The surface that this nanobody covers on its target, a bacterial tail assembly chaperone, is made largely of two helical stretches and the loop residues beside them, with hydrophobic side chains lying among charged ones. Nothing here has been measured: all structures and outcomes are computed predictions.

Target sequence: MGITIKPSDLKYKYPKGVVSRDVPKFSGKPDRAPFDRDDLYEILPMLAKVMDELGRDDGSTLHLIEDLMNRDLPRSIVAREEVFDFLVGCTREIIEEQ

Starting binder sequence: EVQLVESGGGLVQPGGSLRLSCAASGFKGKGLFMSWVRQAPGKGLEWIGRIVLDYGTDYNPSLESLVTISRDNSKNTLYLQMNSLRAEDTATYYCARALGGGLYDDPIKNLNVWGQGTTVTVSS

Residues are numbered sequentially along each chain, not by an antibody scheme.

## Trial 1: Two CDR3 glycines

When you swap Gly100 to Leu and Gly102 to Glu in the binder, predicted affinity rises. The starting design has no reliable placement on the target, but this one does. Leu100 lies against the target's Asp67, Leu68 and Arg71, while Glu102 forms a salt bridge with Arg71 and a backbone hydrogen bond to Asp72. Added hydrophobic surface and a matching charge may both help. The pair is carried forward.

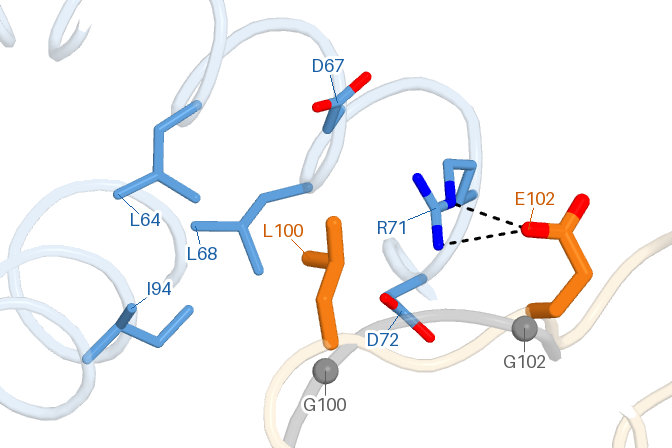
Gly100 to Leu and Gly102 to Glu near target Leu68, Arg71 and Asp72, with old side chains gray, new ones orange and target residues blue. In every panel, a dashed line is a polar contact in that particular model; the text follows the consensus of the predictions, so the two can differ.

## Trial 2: Charges and rings

Were the binder to take on Lys30 to Asp, Leu32 to Tyr, Glu102 to Gln and Tyr104 to Phe, the predicted result would be a large loss against the best design so far. The variant cannot be placed reliably. Gln102 lacks the charge that pairs with target Arg71, Asp30 brings an acid toward target Glu93, and Tyr32 may crowd the helix there. No swap can be singled out.

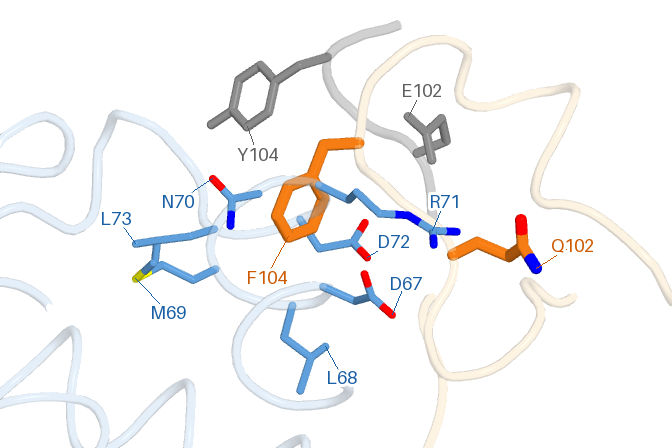
Tyr104 to Phe and Glu102 to Gln, laid onto the earlier design's pose, beside target Asp67 through Leu73.

## Trial 3: Positions 31 and 102

The computed outcome of Gly31 to Asn with Glu102 to Gly is weaker engagement. No dependable pose emerges. Glycine cannot keep the salt bridge to target Arg71, and Asn31 may disturb the CDR1 backbone where it bonds to target Glu97.

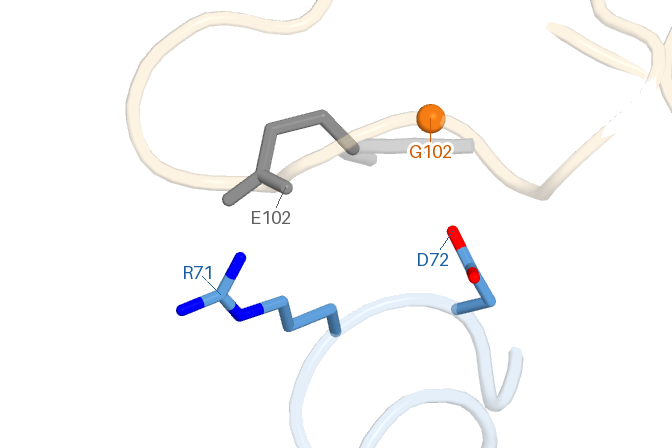
Glu102 to Gly beside target Arg71 and Asp72.

## Trial 4: Small residues and charges

When you introduce Gly29 to Ser, Gly31 to Ala, Glu102 to Gly and Lys109 to Glu, predicted affinity falls. The binder's placement is again uncertain. Lys109 has no lasting contact to lose, and the missing Glu102 salt bridge is a suspect shared with the previous trial.

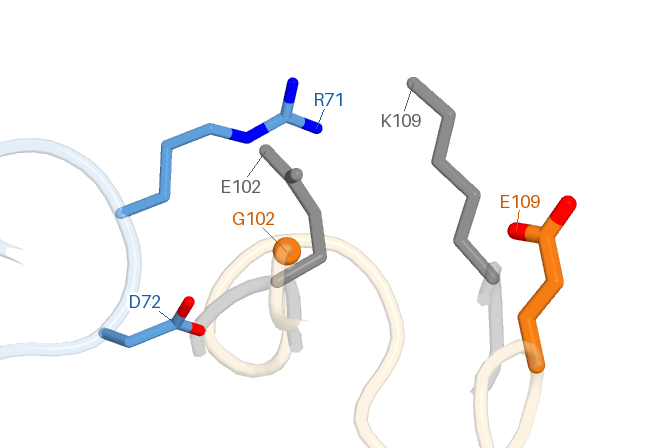
Glu102 to Gly and Lys109 to Glu, with target Arg71 and Asp72.

## Trial 5: Positions 55 and 97

Were the binder to adopt Tyr55 to Phe and Arg97 to Tyr, a large improvement in binding would be expected. In CDR2, Phe55 keeps the ring's contacts with target Phe86, Gly89 and Cys90 and adds Asp85. At the base of CDR3, Tyr97 gives up a salt bridge and only grazes target Glu97. Meanwhile the binder's Phe27 settles against that glutamate, and Lys28 hydrogen bonds to it and to target Gln98. These CDR1 gains may outweigh the lost bridge. Both swaps are kept.

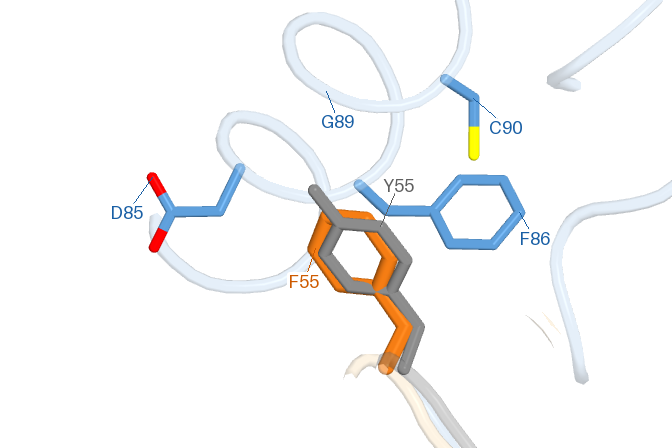
Tyr55 to Phe beside target Asp85, Phe86, Gly89 and Cys90.

## Trial 6: Across the three loops

The predicted outcome of Gly31 to Asn, Phe55 to Tyr, Tyr97 to Arg and Leu100 to Gly is a large loss. The variant has no trustworthy pose. It undoes the previous trial and removes the leucine that rests on target Leu68, either of which could contribute.

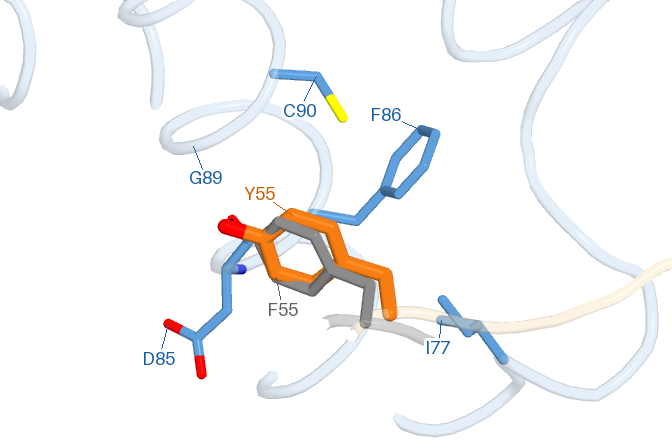
Phe55 to Tyr among target Ile77, Asp85, Phe86, Gly89 and Cys90.

## Trial 7: Positions 29 and 53

When you put Gly29 to Arg and Leu53 to Tyr into the binder, modelled affinity falls. Arg29 forms salt bridges with target Glu93 and Glu96, and Lys30 trades its backbone bond to Glu93 for a salt bridge. However, Tyr53 loses the leucine's contact with Glu93, and Leu103 no longer rests on target Asp72. New charge pairs do not guarantee a gain.

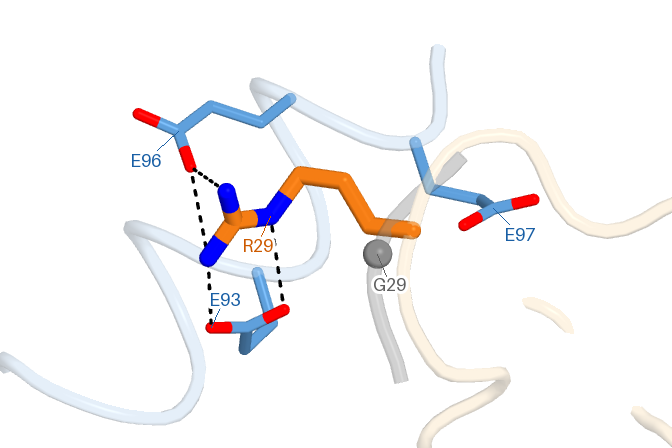
Gly29 to Arg beside target Glu93, Glu96 and Glu97.

## Trial 8: CDR2 and CDR3

Were the binder to carry Phe55 to Tyr, Leu100 to Met, Glu102 to Gly and Asn112 to Asp, predicted binding would weaken. Met100 touches target Leu64 and Ile94 instead of the leucine's partners. Gly102 keeps the backbone bond to target Asp72 but loses hold of Arg71, as does Gly101. The binder's Asp105 pairs with Arg71 instead, apparently without making up the difference.

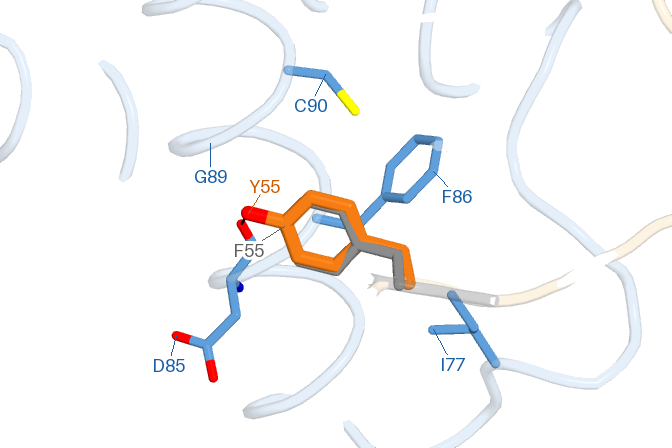
Phe55 to Tyr near target Ile77, Asp85, Phe86 and Cys90.

## Trial 9: Positions 32, 33, 50 and 97

The computed outcome of Leu32 to Tyr, Phe33 to Ser, Arg50 to Leu and Tyr97 to Asn is a steep loss. The variant finds no convincing placement. In the best design so far, Phe33 covers target Leu68 and Asp72, and Arg50 pairs with Asp72. A small serine and an uncharged leucine are unlikely to fill those roles.

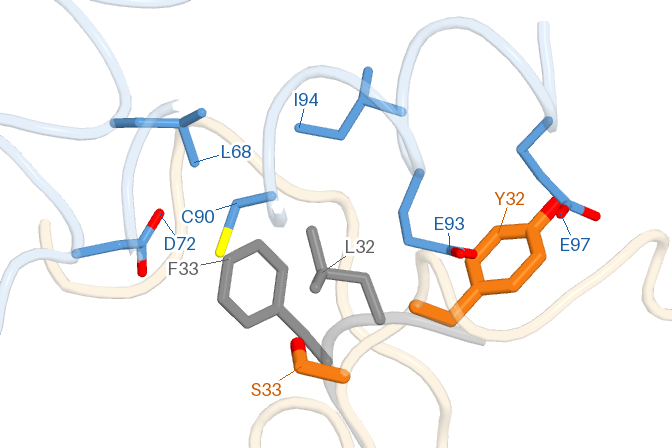
Leu32 to Tyr and Phe33 to Ser, laid onto the earlier design's pose, near target Leu68, Asp72, Cys90 and Ile94.

## Trial 10: Two hydroxyl groups

When you swap Gly29 to Ser and Phe55 to Tyr, predicted affinity holds about level. Ser29 adds a hydrogen bond to target Glu93, while Tyr55 loses Asp85 but still covers Phe86, Gly89 and Cys90. Unless the effects cancel, either ring suits this patch, which suggests that position 97 matters more in trial 5. Neither swap is kept.

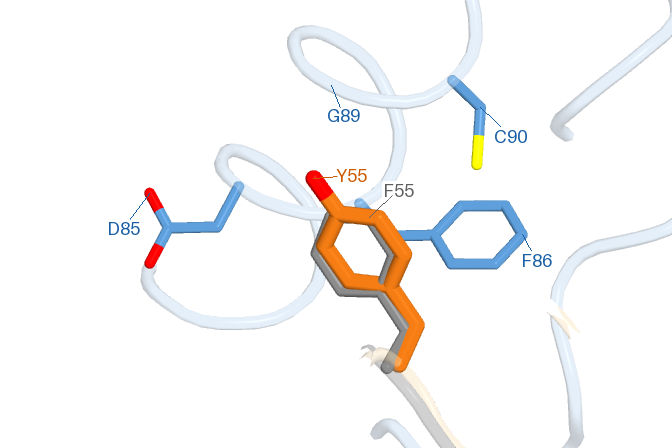
Phe55 to Tyr beside target Asp85, Phe86, Gly89 and Cys90.

## Trial 11: CDR1 and CDR3

Were the binder to take on Gly29 to Ser, Tyr97 to Arg, Glu102 to Gly and Asn112 to Asp, a large loss of binding would be expected. Arg97 regains its salt bridge with target Glu97, but Phe27 leaves that residue and Leu99 leaves target Ile94. Positions 100 and 102 both lose target Arg71. As in trial 5, the Arg97 bridge seems to come at the expense of nearby packing.

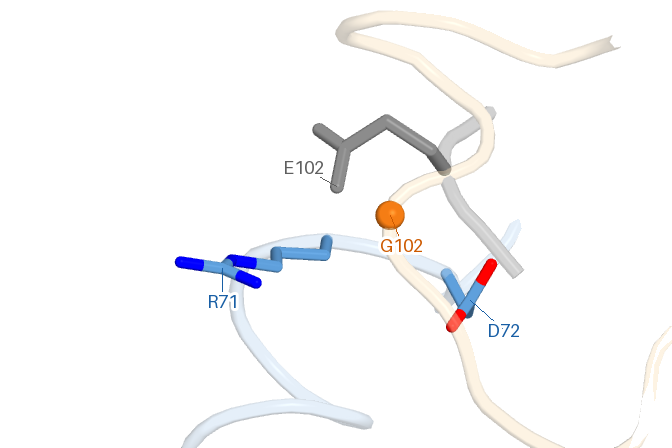
Glu102 to Gly with target Arg71 and Asp72.

## Trial 12: Two aspartates

The modelled outcome of Glu102 to Asp and Tyr104 to Asp is much poorer engagement. Asp102 keeps the charge but loses the bridge to target Arg71, probably because it is one carbon shorter. Tyr104 lies along target Arg71, Leu73 and Arg75 and hydrogen bonds to the loop's backbone, whereas Asp104 merely brushes Asn70 and Arg71. Leu100 and Gly101 also lose contacts with Arg71.

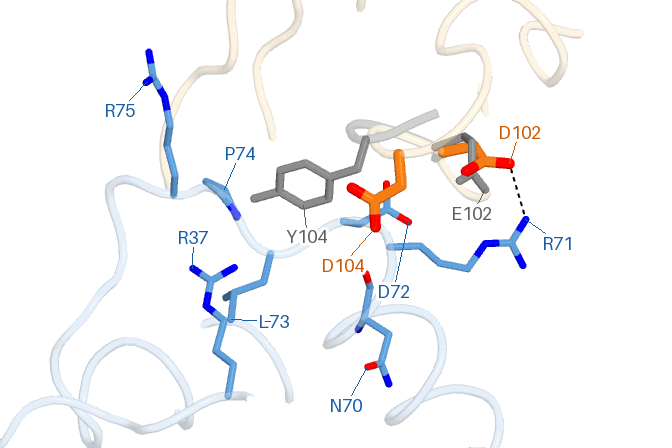
Tyr104 to Asp and Glu102 to Asp near target Arg37 and Asn70 through Arg75.

## Trial 13: Redistributing charge

When you introduce Arg50 to Ala, Phe55 to Arg, Gly101 to Arg and Glu102 to Met, predicted affinity falls sharply. No reliable pose remains. The side chains that form salt bridges with target Asp72 and Arg71 are gone. Arginine may also fit poorly on the Phe86 patch, or where Gly101 brings the binder's backbone close to Arg71.

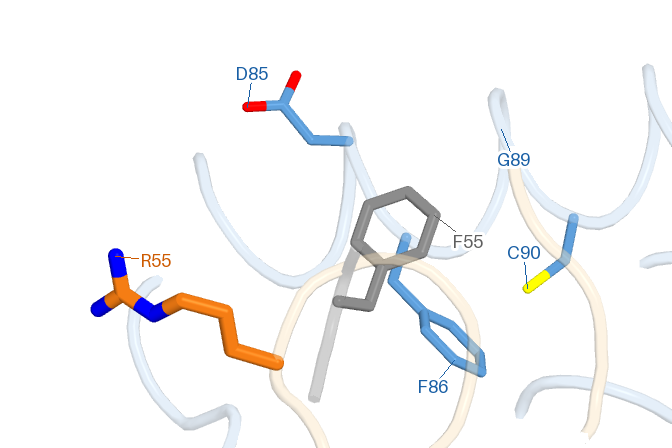
Phe55 to Arg beside target Asp85, Phe86, Gly89 and Cys90.

## Trial 14: Positions 32 and 102

Were the binder to adopt Leu32 to Met and Glu102 to Val, predicted binding would be far weaker. Its placement becomes uncertain. Valine cannot pair with target Arg71, and flexible methionine may not reproduce the leucine's fit against target Cys90, Glu93 and Ile94.

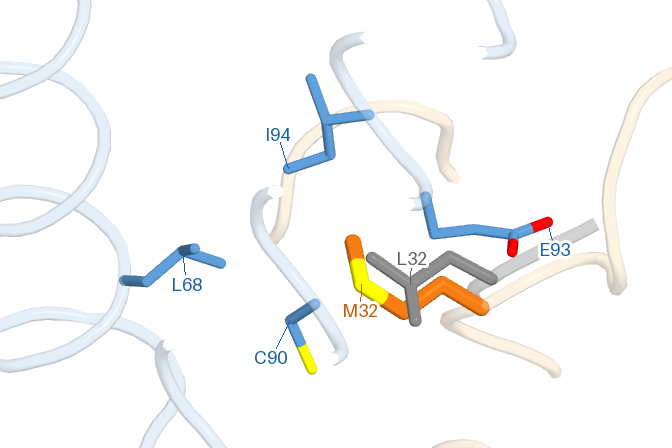
Leu32 to Met among target Leu68, Cys90, Glu93 and Ile94.

## Trial 15: Positions 29, 55, 97 and 110

The computed outcome of Gly29 to Ser, Phe55 to Tyr, Tyr97 to Arg and Asn110 to Gly is a large loss. The variant has no dependable pose. The first two swaps are tolerated together in trial 10, so suspicion falls on Arg97, Gly110 or both. The residues they replace only skim the target, so direct contacts do not explain the drop.

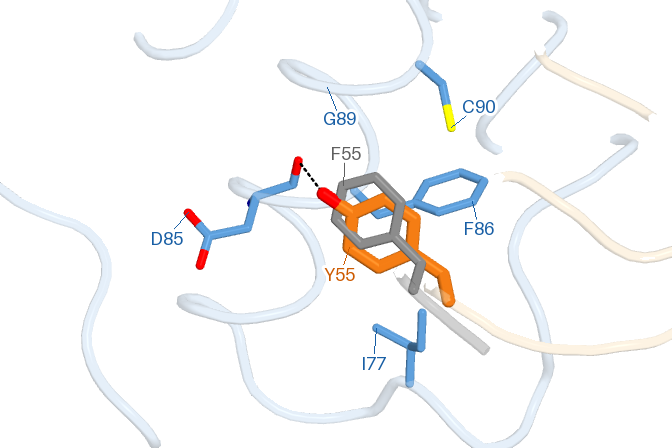
Phe55 to Tyr with target Ile77, Asp85, Phe86, Gly89 and Cys90.

## Trial 16: Positions 29, 53, 54 and 112

When you combine Gly29 to Arg, Leu53 to Tyr, Asp54 to Gly and Asn112 to Asp, predicted affinity rises. Arg29 pairs with target Glu93 and Glu96 as in trial 7, but now Tyr53 also rests on Glu93. Leu99 gains target Gln98, Leu103 shifts from target Asp72 to Pro74, and Lys30 loses Glu93. Only Gly54 and Asp112 distinguish this variant from trial 7, and neither keeps a contact with the target. Their effect seems indirect, perhaps with glycine letting CDR2 seat the neighbouring ring. All four swaps are kept.

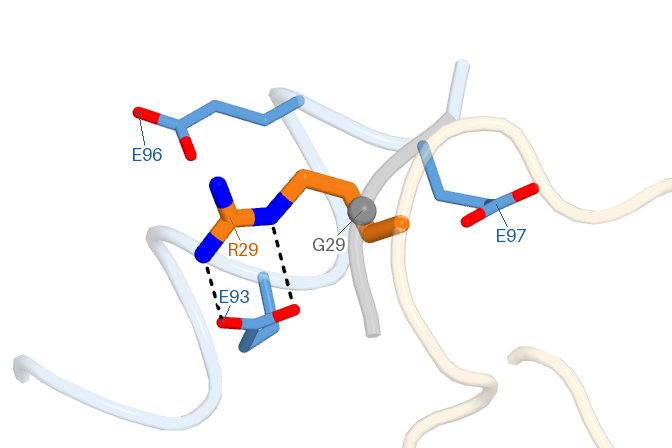
Gly29 to Arg with target Glu93, Glu96 and Glu97.

## The resulting design

The design from trial 16 is the best overall. It is predicted to bind far better than the start, with moderate confidence in its interface.

Final binder sequence: EVQLVESGGGLVQPGGSLRLSCAASGFKRKGLFMSWVRQAPGKGLEWIGRIVYGFGTDYNPSLESLVTISRDNSKNTLYLQMNSLRAEDTATYYCAYALLGELYDDPIKNLDVWGQGTTVTVSS

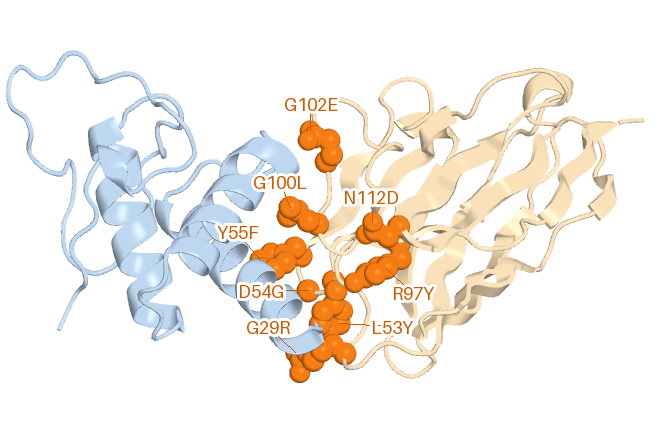
The whole final complex, with the target pale blue, the binder pale orange and side chains that differ from the start as orange spheres.

## What this target wants

The predictions favor a binder that surrounds the target's Arg71 and Asp72. Glu102 and Arg50 supply the opposite charges, Gly101 supplies backbone hydrogen bonds, Leu100 and Phe33 cover nearby target Leu68, and Tyr104 follows the adjoining loop. Along the other helix, they favor leucine at binder position 32 and an aromatic ring at 55. Arg29 and Tyr53 suit that helix's acidic end, though they give a gain only in the company of Gly54 and Asp112.

The predictions argue against replacing Glu102 or Leu100, restoring Arg97, or disturbing Leu32. Every variant that does so fares worse, although each carries other swaps too. They also argue against gaining a salt bridge at the cost of the packing around it.